Researcher: The target is a response regulator receiver protein from Verrucomicrobiota: MTETKTNCSHPVKNSGALIYVVDDEPMLLELATVILEPQGHNIKSFRDPEVALQTYAKANPKPAVLITDYAMHTMNGMELIEQFRRIDPNQKILLVSGTVGEDIFQNAPAKPDHFLAKPYQASELIDVVASLLKQQPR

The starting design is a 76-residue minibinder: GVSFKVYYEENNRIREIPDSKFTVEEDGDRYIVTIDFKPKSDNYSFYVLKKWTDDDGDERMRAYELNKDNKLEIER

Predicted complex (target, then binder):
Amino acid sequence: MTETKTNCSHPVKNSGALIYVVDDEPMLLELATVILEPQGHNIKSFRDPEVALQTYAKANPKPAVLITDYAMHTMNGMELIEQFRRIDPNQKILLVSGTVGEDIFQNAPAKPDHFLAKPYQASELIDVVASLLKQQPR
Amino acid sequence: GVSFKVYYEENNRIREIPDSKFTVEEDGDRYIVTIDFKPKSDNYSFYVLKKWTDDDGDERMRAYELNKDNKLEIER
């Protein structure tokens, strides 16, 4: 047996942030993982917003950033943001969407901290997440 | 089960490589992923995504960055 490569592709990421990603489309959860884990972050992904809420309510620590899609089968992302903010009003939240723009949440009771339109480049997601991680706690 | 997908990033875009362009071999306590695909430019990086179901029945994923290497060994 010949070991060709051991640690060349994926360094240990002990300094990364915990990030939740909620999207009912599996390909989008996969893409977020591919983009963000090499940056040192720990991704926990959820296809079902109700499961995400249940896990979040019990989580300790809470994720540093929560990323949610807008258009989901059982609950839209604005509804999910409202539910998360009832649990922790200070949660940093990124909303992503390919079907709606920023104007949908101007009158919403709970707003995301940032919005990112789909399709997005890997660098755009990386930069927004880094920006959210650098901001002062809510 | 365990399954794999392979992506590459080129010109700030991430694209999936067709399954026919990589192989996965089990070798004892490791998976060996070999990529048979060459992007057009010299500025690219490969990523391997491993997907599995853990002992609790939860779906899990992990991504590995290969840069320009075309072979990756992953512990089972």
């Amino acid at each position: 047996m010949t070991e060709t490569k051991t640690n060349c592709s994926h360094p240990v990421k002990n300094s990364g942030a915990l990030i939740y990603v909620v999207d009912d489309e599996p390909m989008l959860l996969e893409l977020a993982t591919v983009i963000l884990e090499p940056q040192g972050h720990n991704i926990k992904s959820f296809r079902d917003p109700e499961v995400a809420l249940q896990t979040y309510a019990k989580a300790n620590p809470k994720p540093a950033v929560l990323i949610t899609d807008y258009a989901m089968h059982t609950m839209n992302g604005m509804e999910l943001i409202e539910q998360f903010r009832r649990i922790d009003p200070n949660q940093k939240i990124l909303l992503v969407s390919g079907t709606v723009g920023e104007d949908i949440f101007q009158n919403a009771p709970a707003k995301p901290d940032h919005f990112l339109a789909k399709p997005y480049q890997a660098s755009e997601l990386i930069d927004v997440v880094a920006s959210l991680l650098k901001q002062q706690p809510r | 089960g365990v399954s794999f997908k392979v992506y590459y990033e080129e010109n700030n875009r991430i694209r999936e490589i067709p399954d026919s362009k990589f192989t996965v071999e089990e070798d004892g306590d490791r998976y060996i992923v070999t990529i048979d695909f060459k992007p057009k430019s010299d500025n690219y990086s490969f990523y391997v995504l491993k997907k599995w179901t853990d002992d609790d029945g939860d779906e899990r994923m992990r991504a590995y960055e290969l840069n320009k290497d075309n072979k990756l060994e992953i512990e089972r």

How does it sit?

Modeller: Every structure and outcome here is a model's prediction, with no binding measured. The binder lays its strands across a target helix. Binder Y7, Y47, L49 and A63 cover target V34, while binder K5 and K51 form salt bridges with target E30.

Researcher: The first trial makes the binder replacements E65N+L66F. E65 touches target P38 and hydrogen-bonds to the S9 backbone; L66 has no steady contact. Is this a predicted improvement or regression?

Modeller: Neither; it performs about on par, so the start remains our reference. N65 keeps P38 but loses the hydrogen bond, and F66 only grazes target N7 and C8. That bond seems dispensable.

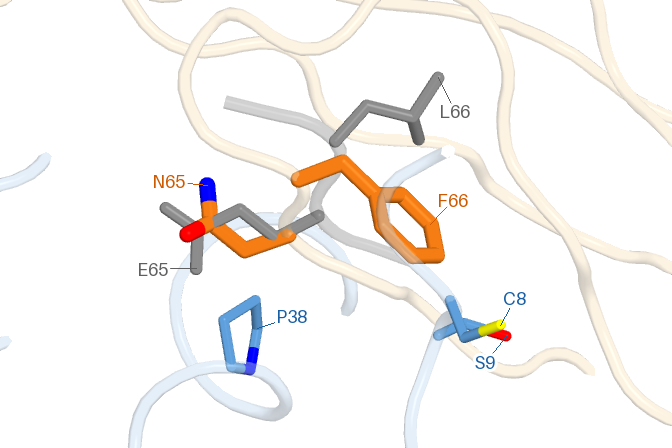
E65N+L66F near target C8, S9 and P38, with old side chains gray, new ones orange and target residues blue. Throughout, dashed lines are the polar contacts of just the one model drawn; the text counts only contacts that most of the models share.

Researcher: L49I+L66F also changes the leucine resting on target E30, T33 and V34. Does predicted binding improve?

Modeller: No, it declines sharply, and the model cannot place the binder reliably. Since L66F was tolerated earlier, suspicion falls on isoleucine, whose branch near the backbone may fit the helix poorly.

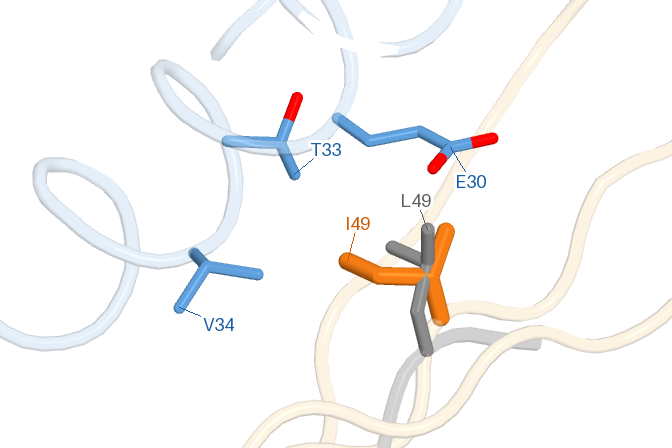
L49I beside target E30, T33 and V34.

Researcher: K5Y+E73Q alters the lysine paired with target E30 and the glutamate touching target T4. Would I regret ordering it?

Modeller: Probably; predicted binding is far worse, with no dependable pose. Tyrosine cannot form the salt bridge, though E73Q may contribute too.

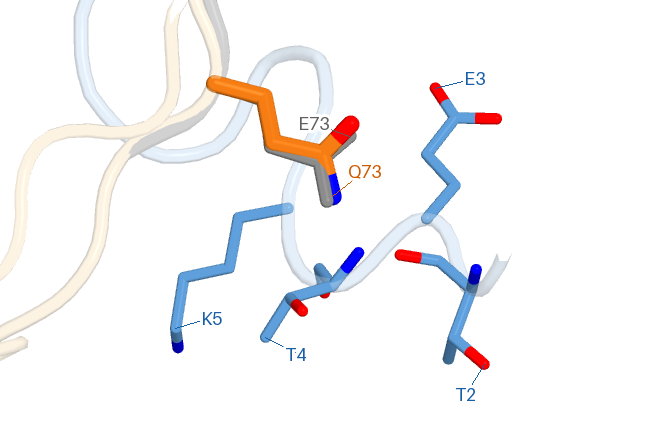
E73Q overlaid on the earlier pose, near target T4 and K5.

Researcher: In T53I+M61L+E65K, T53 has no steady contact, M61 lies against target L29 and E30, and E65 meets S9 and P38. Classify its predicted effect on affinity.

Modeller: Strongly reducing, and the placement becomes uncertain. Leucine may lack methionine's flexible reach, but the three effects cannot be separated.

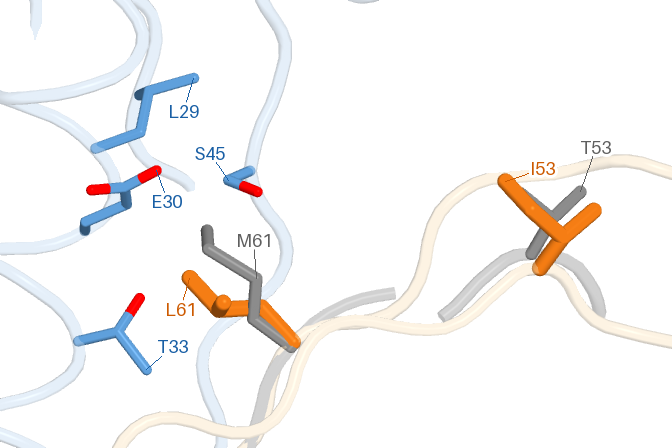
M61L and T53I overlaid on the earlier pose, near target L29, E30 and T33.

Researcher: Next is Y7L+D69E+E73H. Y7 hydrogen-bonds to target E30 and covers V34, D69 pairs with target K5, and E73 touches target T4. Improvement or regression?

Modeller: A large predicted regression, without a trustworthy pose. Losing the ring over V34 could matter, as could disturbing contacts with the target's N-terminal stretch.

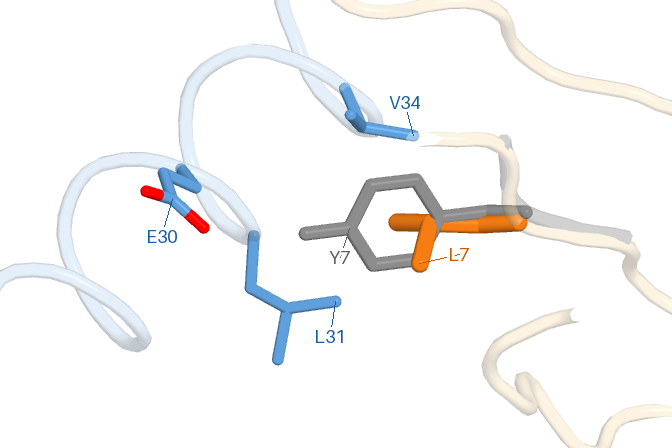
Y7L overlaid on the earlier pose, by target E30, L31 and V34.

Researcher: For R62P+A63I+Y64H, R62 grazes target H10 and E37, A63 meets T33 and V34 with a backbone hydrogen bond to E37, and Y64 touches H10. Does it beat the reference?

Modeller: No, predicted binding falls steeply and no clear arrangement emerges. Proline may distort the strand, and isoleucine may crowd alanine's space.

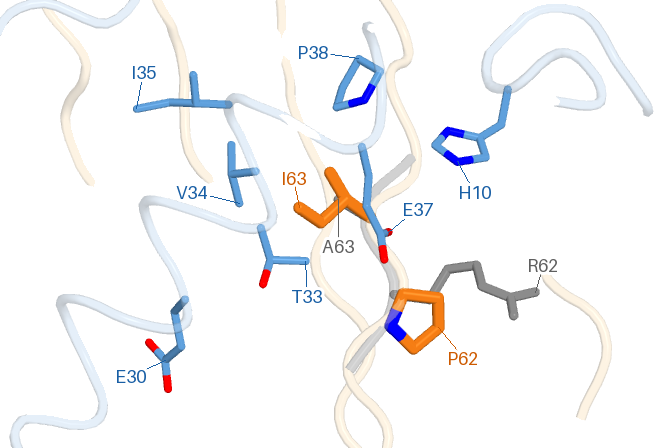
A63I and R62P overlaid on the earlier pose, near target T33, V34 and E37.

Researcher: D19E+Y47R changes a loop residue without steady contact and the tyrosine on target V34 and P38. Would I regret this order?

Modeller: No, predicted binding improves greatly, making this the reference. The pose shifts, and R47 hydrogen-bonds to the V34 backbone while still touching P38. Arginine plausibly reaches a carbonyl exposed near the helix end. E19 makes no steady contact, though its share is not isolated.

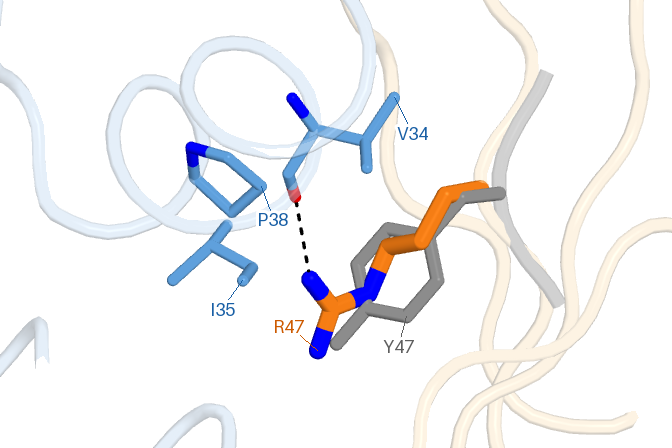
Y47R beside target V34, I35 and P38.

Researcher: Take N12L+L49F+E59W+M61Q. N12 now hydrogen-bonds to target Q121 and S123, and E59 grazes the target's own R47. L49 and M61 together cover target L29, E30, T33 and V34. How is it classified?

Modeller: Strongly affinity-reducing in the prediction, with no settled pose. Leucine cannot make asparagine's side-chain hydrogen bonds, and phenylalanine may overfill position 49.

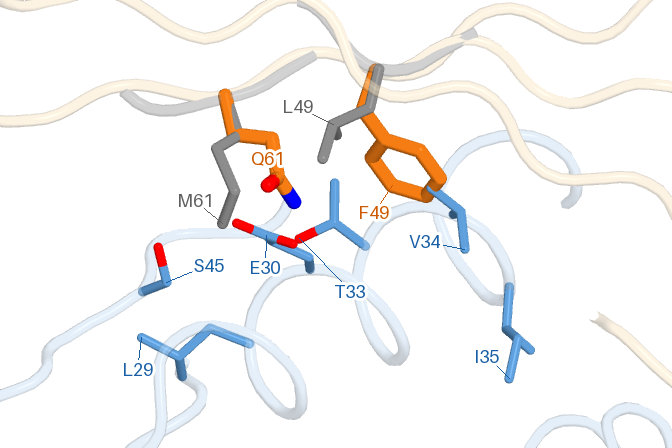
M61Q and L49F overlaid on the earlier pose, against target L29, E30, T33 and V34.

Researcher: N12V+L49Y+E59A+M61L changes those same contacts. Improvement or regression?

Modeller: A large predicted regression, again with uncertain placement. This too puts a nonpolar residue at 12 and a ring at 49, so the same explanations may apply, though neither is isolated.

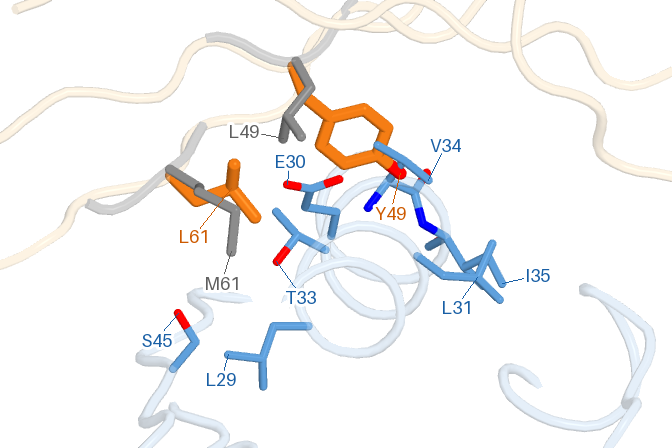
M61L and L49Y overlaid on the earlier pose, against target L29, E30, T33 and V34.

Researcher: In V2T+Y7F, V2 has no steady contact, while Y7 covers target V34 and hydrogen-bonds to E30. Does predicted binding improve?

Modeller: No, it declines. F7 keeps V34 but lacks the hydroxyl for E30, and binder R60 comes near the like-charged target K44. Either could contribute, as could V2T.

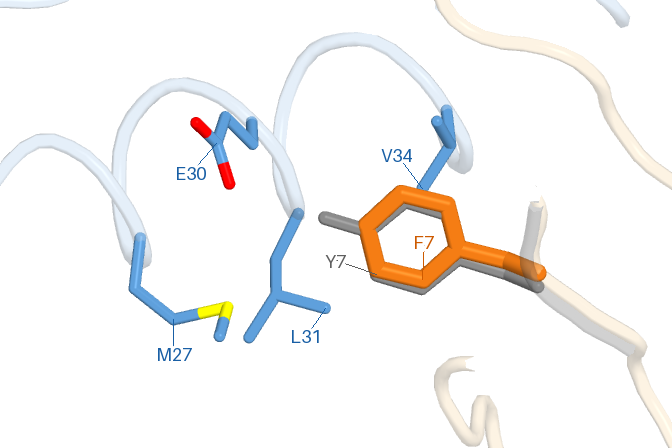
Y7F near target E30, L31 and V34.

Researcher: Y7R+I14W+L49T+A63N replaces three residues around target V34, plus I14, which touches target L31 and I35. Would I regret ordering it?

Modeller: Probably; predicted binding is far worse, and the model finds no convincing fit. Polar side chains likely suit this hydrophobic patch poorly, and tryptophan may be too large.

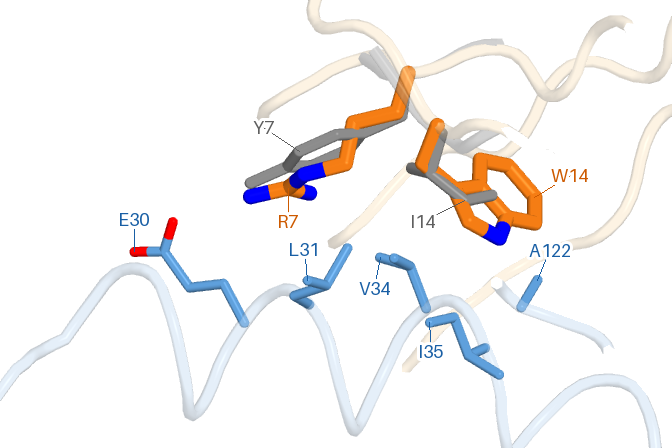
I14W and Y7R overlaid on the earlier pose, near target L31, V34 and I35.

Researcher: Consider K5R+R47M+R62Q+E65K. K5 and R62 form salt bridges with target E30 and E37, R47 bonds to the V34 backbone, and E65 touches P38. Enhancing, reducing or neutral?

Modeller: Strongly reducing, as predicted, with no reliable pose. Methionine cannot donate arginine's hydrogen bond and glutamine lacks its charge, so two anchors are probably lost together.

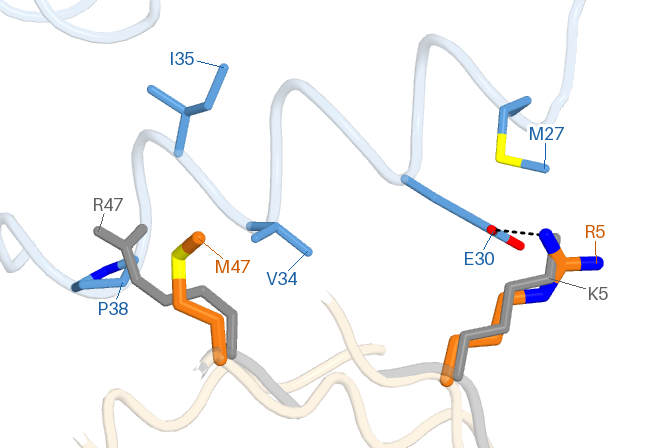
K5R and R47M near target E30, V34 and P38.

Researcher: Y7W+R62L changes the tyrosine on target E30 and V34 and the arginine paired with E37. Improvement or regression?

Modeller: A large predicted regression that leaves the binder's position in doubt. The bigger ring may not fit, and leucine cannot form the salt bridge.

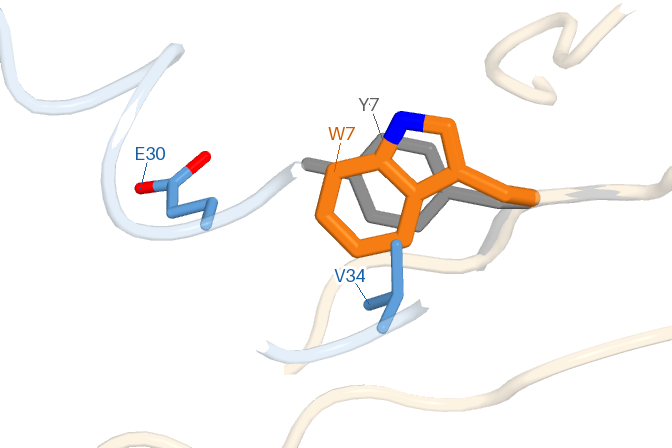
Y7W overlaid on the earlier pose, beside target E30 and V34.

Researcher: In E16K+N43D+R47Y, only R47 has steady contacts, with target P38 and the V34 backbone. Is predicted binding better than the reference?

Modeller: No, much worse. Y47 touches V34 and P38 without the hydrogen bond. The pose shifts, with binder Y7 gaining target L31 and binder A63 losing V34. Restoring tyrosine while keeping E19 points to arginine as the source of the earlier gain, although two other replacements accompany it.

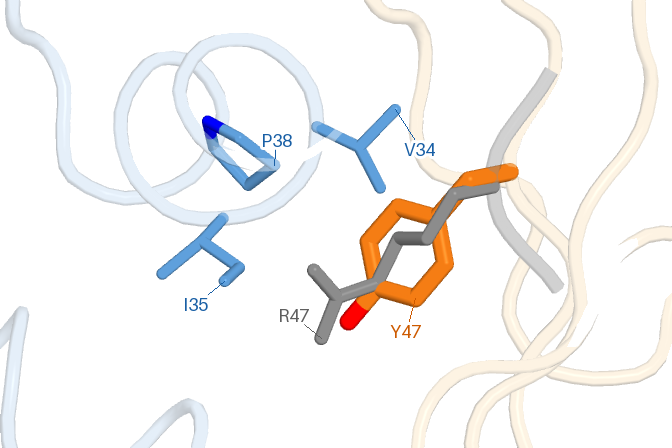
R47Y beside target V34, I35 and P38.

Researcher: With E9L+S20K+R30Y+T53D, E9 grazes target A122 and the rest have no steady contact. Would I regret it?

Modeller: No, predicted binding improves, and this becomes the reference. L9 still only brushes A122, while binder I14 gains contact with target V34. The replaced residues' own contacts do not explain the gain.

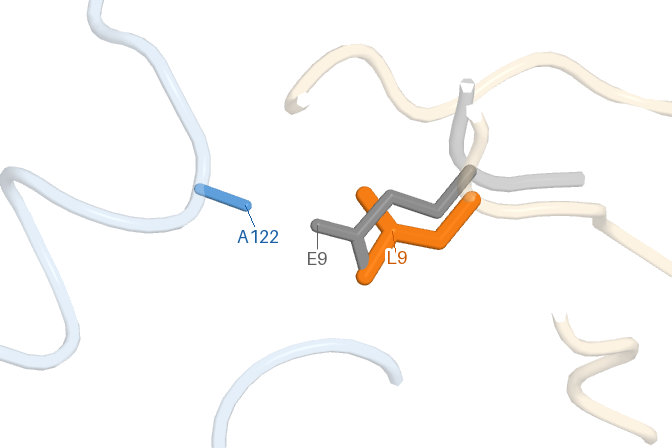
E9L near target A122.

Researcher: In Y7F+I17V+K50R, Y7 now touches target L31 as well as V34 and bonds to E30; the others lack steady contacts. How is it classified?

Modeller: Predicted affinity-enhancing, so it is the new reference. The pose shifts, and F7 keeps L31 and V34 without the hydrogen bond. V17 and R50 make no steady contact. Since Y7F also appeared in a losing variant, its value may depend on context, or its companions may decide the result.

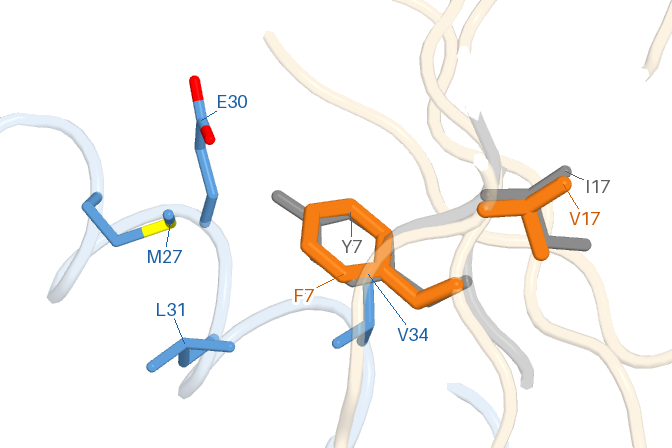
Y7F and I17V, with target E30, L31 and V34.

Researcher: For L9A+E16D+R47Q+R62A, L9 and E16 graze target A122 and M27, R47 holds V34 and P38, and R62 pairs with E37. Improvement or regression?

Modeller: A large predicted regression, with no credible placement. Removing both arginines is the likeliest cause, since glutamine is shorter and uncharged and alanine cannot pair with E37.

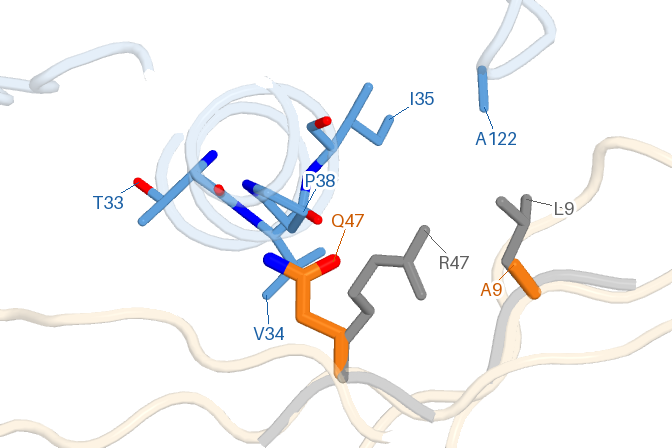
R47Q and L9A overlaid on the earlier pose, near target V34, P38 and A122.

Researcher: Which design is best overall?

Modeller: The one carrying D19E+Y47R, E9L+S20K+R30Y+T53D and Y7F+I17V+K50R. It has a confidently modelled interface and far better predicted binding than the start: GVSFKVFYLENNRIREVPEKKFTVEEDGDYYIVTIDFKPKSDNYSFRVLRKWDDDDGDERMRAYELNKDNKLEIER

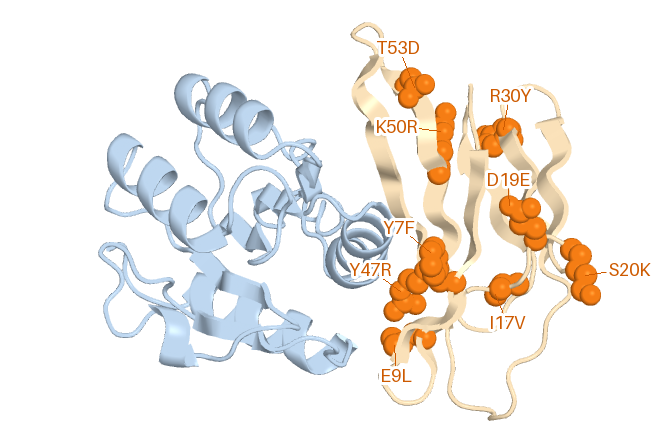
The final complex, with the target pale blue, the binder pale orange and side chains that differ from the start as orange spheres.

Researcher: What does this target want from a binder?

Modeller: The predictions favor hydrophobic cover around target L31, T33, V34 and I35, supplied by binder F7, I14, L49 and a small A63, with M61 beside target L29. Around that patch they favor polar anchors: binder R47 on the V34 backbone, K5 and K51 on E30, R62 on E37, and N12 on S123.

Position 7 accommodates phenylalanine or tyrosine, depending on context. The predictions argue against losing the arginines at 47 and 62, making position 12 nonpolar, replacing leucine 49, or putting bulkier or polar side chains on the central patch. Because these replacements came in groups, each individual preference remains an inference.